Biochemist: The target is a DUF3052 domain-containing protein from Kutzneria sp.: MEPSGRRKLCSDTKVFAGADVVLAFYRRHADLSDDVTTLVSGLAVTSSLWVCWPRRAGGHRSDITDNLLRELLLPTGLVDVKVAALSQDWSGLKFMWRKELRHLRV

The starting nanobody, numbered sequentially along its chain, is: QVQLQESGGGLVQPGGSLRLSCAASGSTISGNPVGWYRQAPGKQREPVAISLILIPPVYAEPVKGRFTISRDNAQNKVYLQMNSLKPEDTAVYYCWLLLVSTQRESWGQGTQVTVSS

The predicted pose of the binder on its target:
Amino acid sequence: MEPSGRRKLCSDTKVFAGADVVLAFYRRHADLSDDVTTLVSGLAVTSSLWVCWPRRAGGHRSDITDNLLRELLLPTGLVDVKVAALSQDWSGLKFMWRKELRHLRV
Amino acid sequence: QVQLQESGGGLVQPGGSLRLSCAASGSTISGNPVGWYRQAPGKQREPVAISLILIPPVYAEPVKGRFTISRDNAQNKVYLQMNSLKPEDTAVYYCWLLLVSTQRESWGQGTQVTVSS
């Protein structure tokens, strides 16, 4: 069973949700910006969110950077905890709910 | 440098209401998480109500339904309406701002709220 709901089955964007981890792949800033509210609202307090974008060291171009991810996600109450190359083609930045906010679940 | 100034604290009877205000200067609250923490004697400072961006405000469980956070971005202020106050709400209340651009937190000096008969 594959997650879907990013408008297109063959889109540039893919989101995979497991029990403890959500992986979200984006190629374009605009697609990520459109999805921020959905990604964050659906993220359990114990789960992590990896937001992934095309890796420049792998020869790719993208309007997504780690600083853009922070600009978009830190205001929502998430905090970045780790950066990694997930493959030759993908960079990722791991987000979690800020520790002090986990007790304030709605 | 960001400065936060609280007002509106005081002594109130159980069941009463208070409205806390926080005026920010040196930076805008627009686009930034802002809210209220409190610290009771002998306890760690804890979040009470936080206004977030794109996400509904979050509240500590003991205050849900009784406290309401709001902001006025044009006047650069944040408020905490505190209804049905209980002795357990007695604490120093601090205004808090997270500047996303620098990832730095700013704190006010605190305002005392005392709920006692």

All structures and binding effects here are computed rather than measured.

What does Leu98→Phe do in the binder's CDR3, where the leucine rests against the target's Arg98?

Structural biologist: Predicted affinity rises, making this the working design. Phe98 only grazes the arginine, while the binder's Leu52 gains contact with the target's Leu101. The ring may help by settling neighbouring side chains.

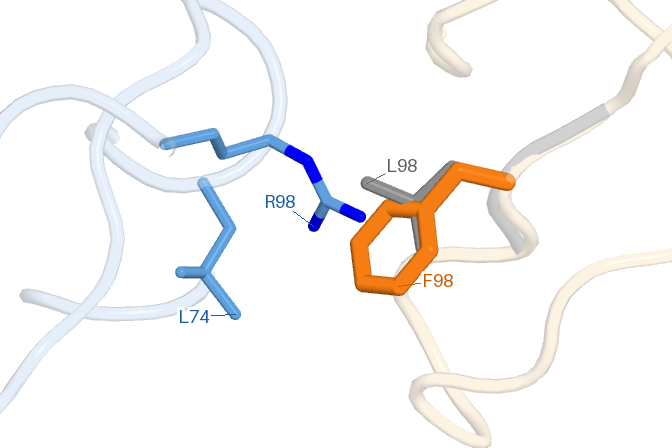
Leu98→Phe beside the target's Leu74 and Arg98, with the old side chain gray, the new one orange and target residues blue. In every panel, a dashed line is a polar contact in that particular model; only those that persist from model to model count as bonds in the text.

Biochemist: The binder's Val100, also in CDR3, sits against the target's helical Leu74 and Pro75. What about Val100→Thr?

Structural biologist: It ranks far lower, with no reliable binding arrangement. Threonine has nearly valine's shape but trades a methyl for a hydroxyl, which probably suits this nonpolar patch poorly.

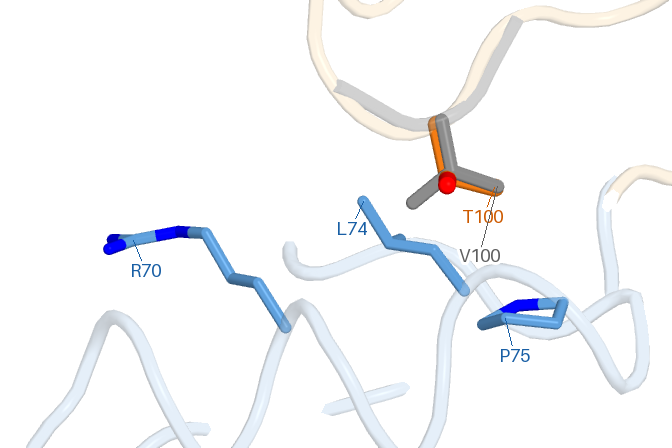
Val100→Thr near the target's Arg70, Leu74 and Pro75.

Biochemist: And Glu105→Asp? That CDR3 glutamate forms a salt bridge with the target's Arg98 but also lies near its Glu100.

Structural biologist: This candidate outperforms in silico and is carried forward. Asp105 keeps the bridge without approaching Glu100, so the shorter side chain plausibly relieves repulsion between like charges.

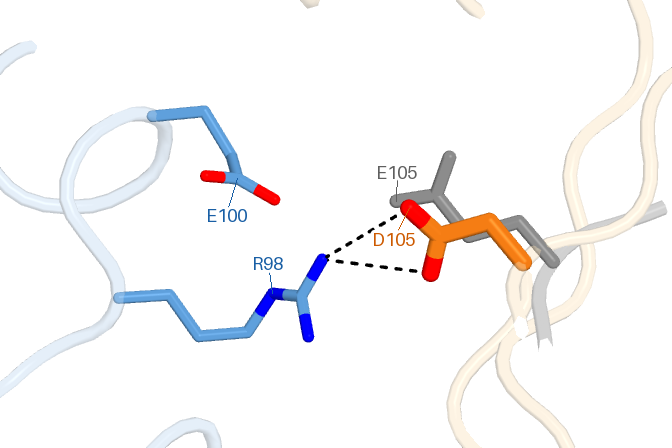
Glu105→Asp with the target's Arg98 and Glu100.

Biochemist: How does Val100→Gly fare, at the binder's contact with the target's Leu74 and Pro75?

Structural biologist: Predicted affinity falls sharply, and the binder's placement becomes uncertain. Glycine offers no side chain to cover the patch and may also loosen the loop.

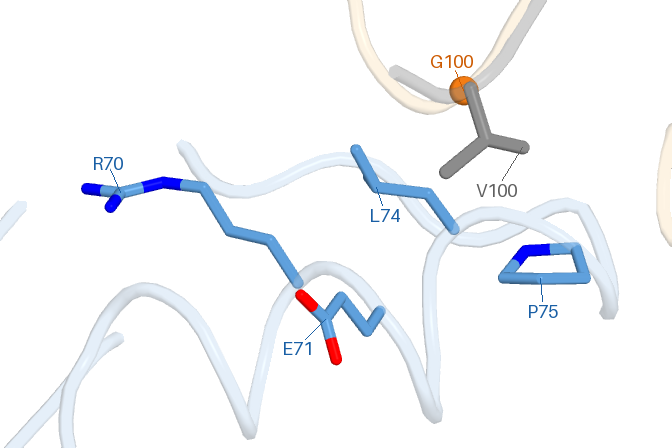
Val100→Gly, laid onto the earlier design's pose, near the target's Leu74 and Pro75.

Biochemist: Take Val58→Tyr/Trp96→Tyr. The CDR2 valine touches the target's Leu104 and Arg105, and the CDR3 tryptophan brushes its Arg98.

Structural biologist: The pair ranks much worse and yields no trustworthy complex. Tyrosine might crowd position 58, or losing tryptophan's broad ring might unsettle the binder, but the effects cannot be separated.

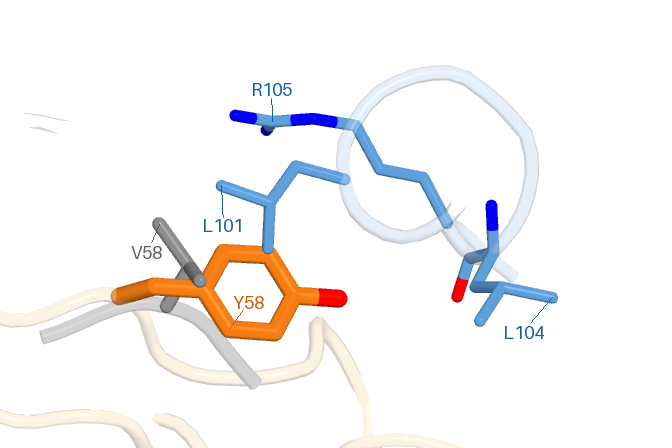
Val58→Tyr near the target's Leu101, Leu104 and Arg105.

Biochemist: What of Leu52→Met/Asp105→Gln? The CDR2 leucine contacts the target's Thr76 and Leu101, while the aspartate pairs with its Arg98.

Structural biologist: That underperforms badly in silico, with no dependable pose. Methionine is longer and more flexible than leucine, and glutamine lacks the charge for a salt bridge. Either or both could be responsible.

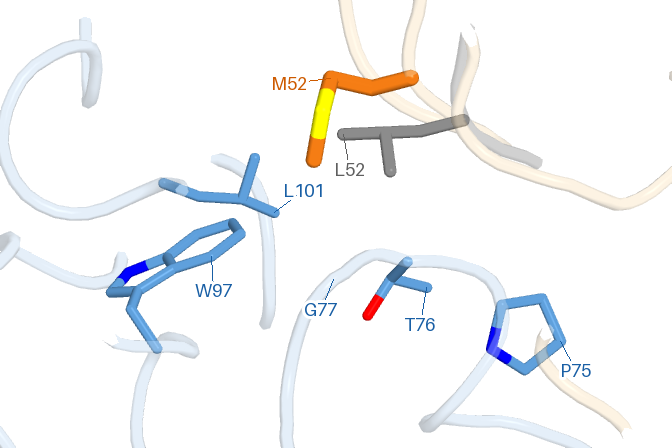
Leu52→Met near the target's Pro75, Thr76 and Leu101.

Biochemist: The binder's Phe98 now lightly touches the target's Leu74 and Arg98. Does Phe98→Tyr matter?

Structural biologist: The ranking hardly moves, so phenylalanine stays. Tyr98 lies more fully against the arginine, but the added hydroxyl apparently brings no net benefit.

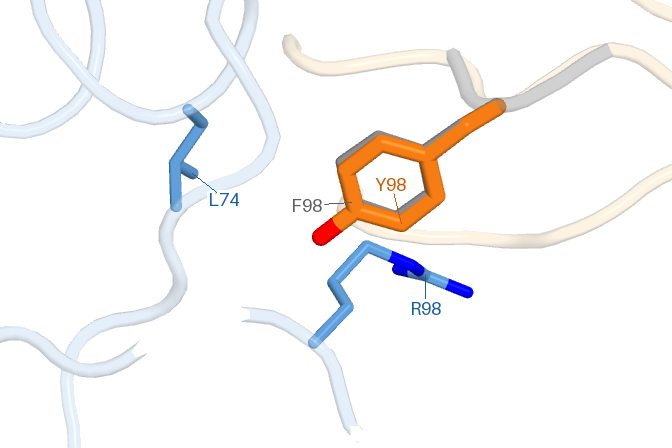
Phe98→Tyr with the target's Leu74 and Arg98.

Biochemist: And Pro57→Ser, at a CDR2 position with no consistent target contact?

Structural biologist: Predicted affinity is essentially unchanged, and proline is kept. Serine makes no lasting contact either, and the loop seems not to need proline's rigidity here.

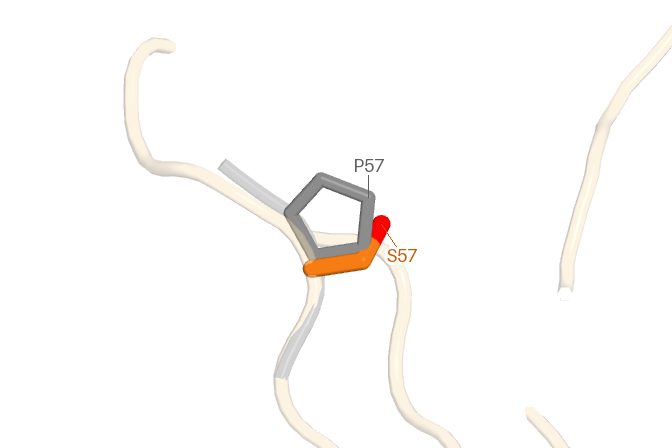
Pro57→Ser, with no target residue close enough to be drawn.

Biochemist: What happens with Asp105→Ser, at the binder's salt bridge to the target's Arg98?

Structural biologist: It ranks about level, and aspartate remains. Ser105 scarcely reaches the arginine. The binder's framework Tyr37 gains a hydrogen bond to the target's Glu100, while its Leu54 loses contact with the target's Val36. The bridge looks dispensable, perhaps because the new bond compensates.

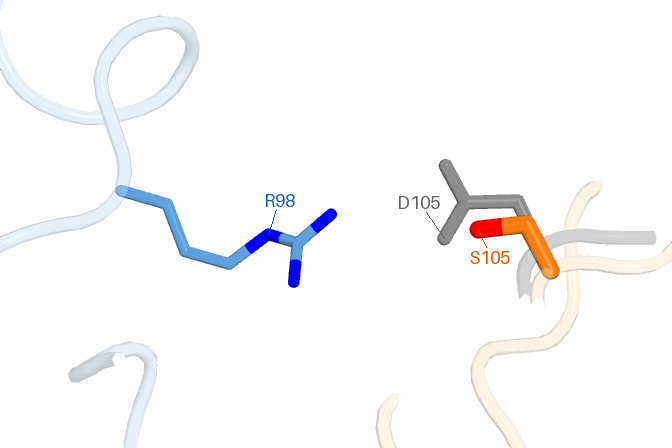
Asp105→Ser beside the target's Arg98.

Biochemist: In CDR2, Ile55 lies against the target's helical residues Val40 and Thr76. How does Ile55→Tyr do?

Structural biologist: It ranks far worse, and no convincing arrangement emerges. A long aromatic side chain is probably too bulky for the space beside those helices.

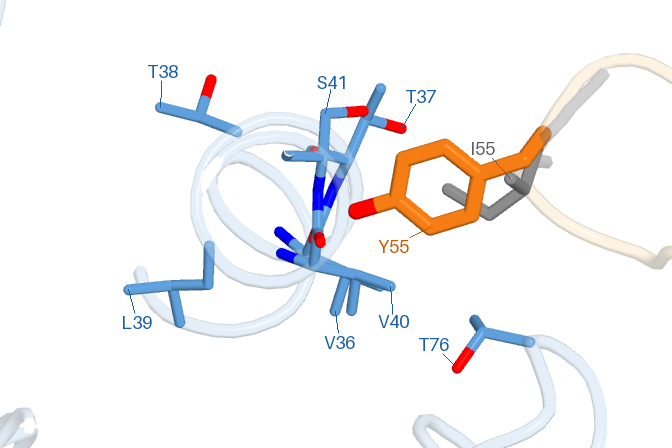
Ile55→Tyr, laid onto the earlier design's pose, near the target's Thr37, Val40 and Thr76.

Biochemist: Consider Ile55→Val/Val58→Ala. The isoleucine meets the target's Val40 and Thr76, and the valine its Leu104 and Arg105.

Structural biologist: Predicted affinity rises, and both substitutions enter the working design. Val55 keeps the same partners, while Ala58 retains only Leu104. The binder's Tyr37 now hydrogen-bonds to the target's Glu100, its Ile50 reaches Leu104, and its Trp96 settles against Arg98. Smaller side chains may let the surfaces fit more closely, though this candidate cannot tell us which matters.

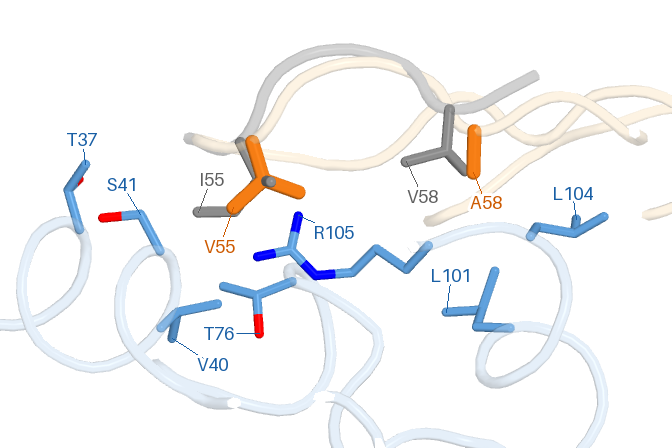
Ile55→Val/Val58→Ala with the target's Val40, Thr76, Leu104 and Arg105.

Biochemist: What about Ala58→Val/Asp105→Glu? The alanine touches the target's Leu104, and the aspartate bridges to its Arg98.

Structural biologist: There is no clear change in rank, so neither is adopted. Val58 regains the target's Arg105, but the binder's Glu105 loses the bridge and sits near the target's Glu100. The contacts just gained by the binder's Tyr37, Ile50 and Trp96 disappear, while its Leu54 forms a backbone hydrogen bond to the target's Thr37. Gains and losses may cancel.

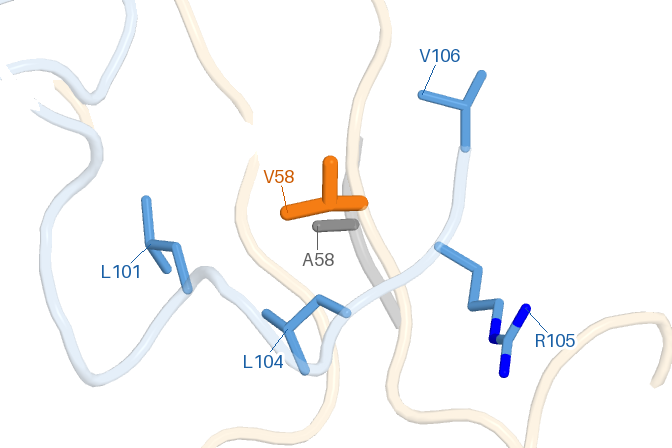
Ala58→Val near the target's Leu101, Leu104 and Arg105.

Biochemist: And Pro57→Ser/Val100→Thr? The proline has no regular partner, and the valine covers the target's Leu74 and Pro75.

Structural biologist: The candidate ranks far lower, without a credible pose. Ser57 alone was neutral and Thr100 alone was very damaging, so threonine is the likely cause.

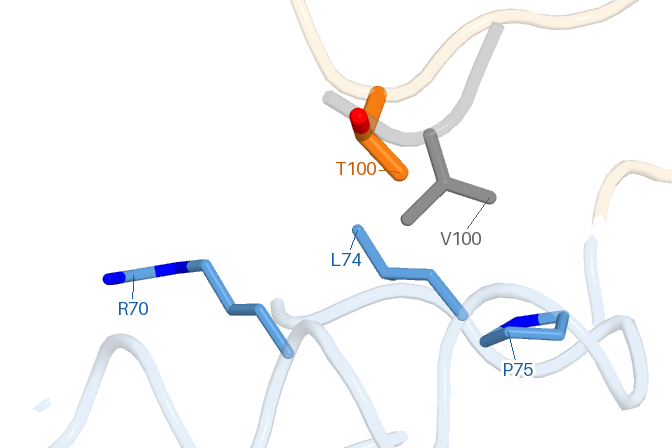
Val100→Thr, laid onto the earlier design's pose, near the target's Arg70, Leu74 and Pro75.

Biochemist: How about Asn32→Gln/Val100→Thr? Asn32, in CDR1, makes no steady target contact, while Val100 has the target's Leu74 and Pro75.

Structural biologist: Predicted affinity falls steeply, and the complex is again poorly defined. Thr100 could account for that by itself. Gln32 offers no rescue, and its own effect is unknown.

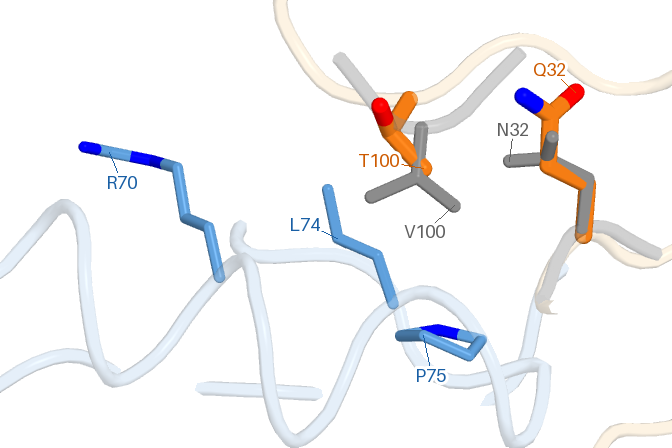
Val100→Thr/Asn32→Gln, laid onto the earlier design's pose, with the target's Arg70, Leu74 and Pro75.

Biochemist: What does Val100→Ile do at that same contact with the target's Leu74 and Pro75?

Structural biologist: It underperforms by a wide margin in silico. Ile100 still touches both residues, so the contacts do not explain the drop. Taken with threonine and glycine, it suggests the site needs both valine's size and its nonpolar character.

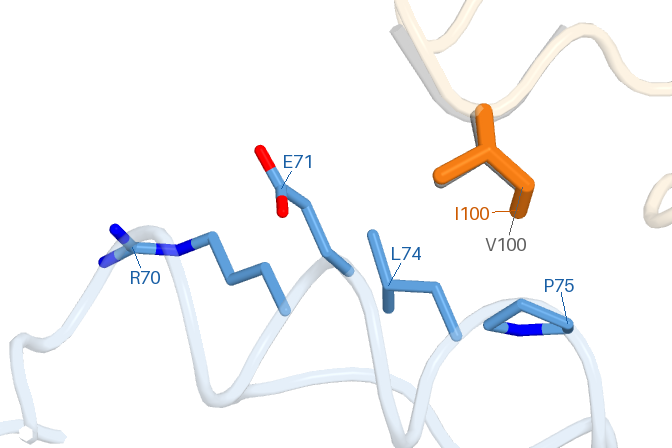
Val100→Ile near the target's Arg70, Glu71, Leu74 and Pro75.

Biochemist: Take Ile50→Val/Leu52→Ser in CDR2. The isoleucine contacts the target's Leu101 and Leu104, and the leucine its Thr76 and Leu101.

Structural biologist: This ranks higher and becomes the working design. Val50 keeps Leu104 and Ser52 keeps Thr76, but both release Leu101. The binder's Trp96 and framework Pro47 take up that leucine, with Pro47 leaving the target's Glu100, and Ala58 reaches the target's Arg105. Less bulk may let the helix bearing Leu101 nestle against the binder, though neither substitution can be credited alone.

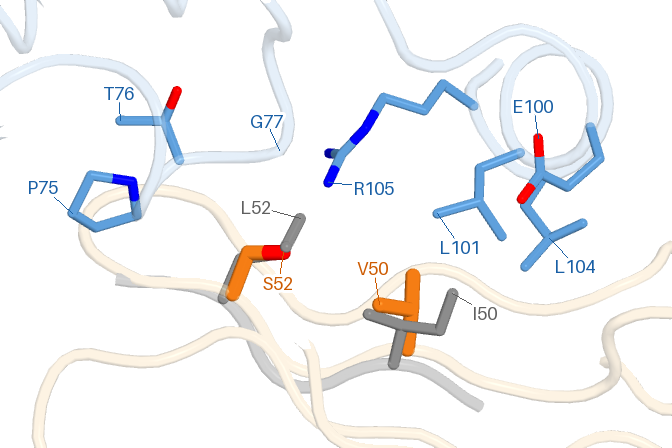
Ile50→Val/Leu52→Ser with the target's Thr76, Leu101 and Leu104.

Biochemist: And Ala58→Val by itself, with the alanine now touching the target's Leu104 and Arg105?

Structural biologist: Predicted affinity holds about steady, so alanine stays. Val58 has the same partners, while the binder's Trp96 loses the target's Leu101. Either small side chain seems acceptable, which hints that Val55 drove the earlier paired gain.

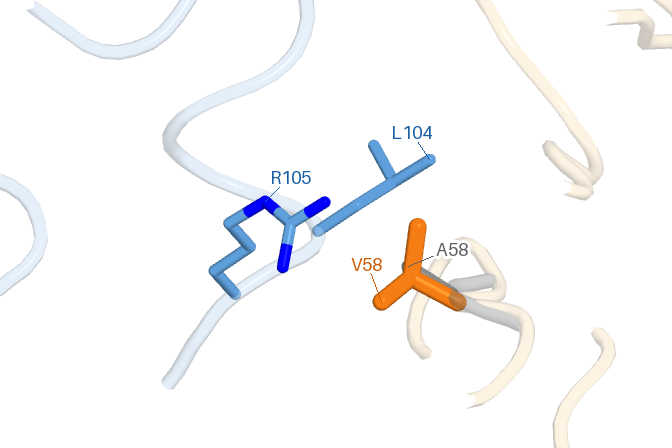
Ala58→Val beside the target's Leu104 and Arg105.

Biochemist: Which design comes out best overall?

Structural biologist: The one carrying Ile50→Val/Leu52→Ser/Ile55→Val/Val58→Ala/Leu98→Phe/Glu105→Asp. It ranks far better than the start, and its interface is predicted with confidence.

Its sequence is: QVQLQESGGGLVQPGGSLRLSCAASGSTISGNPVGWYRQAPGKQREPVAVSSILVPPAYAEPVKGRFTISRDNAQNKVYLQMNSLKPEDTAVYYCWLFLVSTQRDSWGQGTQVTVSS

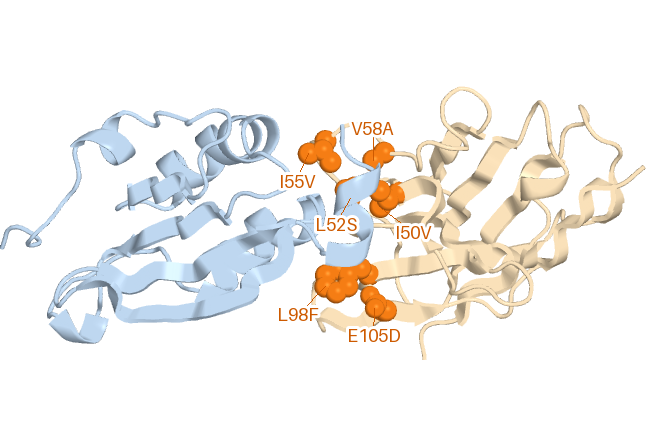
The whole final complex, with the target pale blue, the binder pale orange and side chains that differ from the start as orange spheres.

Biochemist: So what does this target want from a binder?

Structural biologist: The predictions favor close, largely nonpolar coverage of two regions. One is the target's Leu74, Pro75 and Thr76. The binder's Phe98, Val100 and Gln103 meet Leu74, while Pro33, Ile53 and Val100 meet Pro75, which also shares a backbone hydrogen bond with Ile53. The binder's Ser52 and Leu54 cover Thr76. Position 100 is best left as valine, and position 98 takes either phenylalanine or tyrosine.

The other region is the target's Leu101, His103, Leu104 and Arg105, met by the binder's Pro47, Val50, Ala58 and Trp96. Across CDR2, the predictions favor compact side chains: valine at 50 together with serine at 52, valine at 55, and alanine or valine at 58. Among the polar contacts, the binder's Tyr37 hydrogen-bonds to the target's Glu100, and its Asp105 pairs with the target's Arg98, although serine does about as well there.

The predictions argue against threonine, glycine or isoleucine at binder position 100 and tyrosine at 55. The pairs Tyr58 with Tyr96 and Met52 with Gln105 are also best avoided and, less firmly, so is an acidic side chain reaching toward the target's Glu100.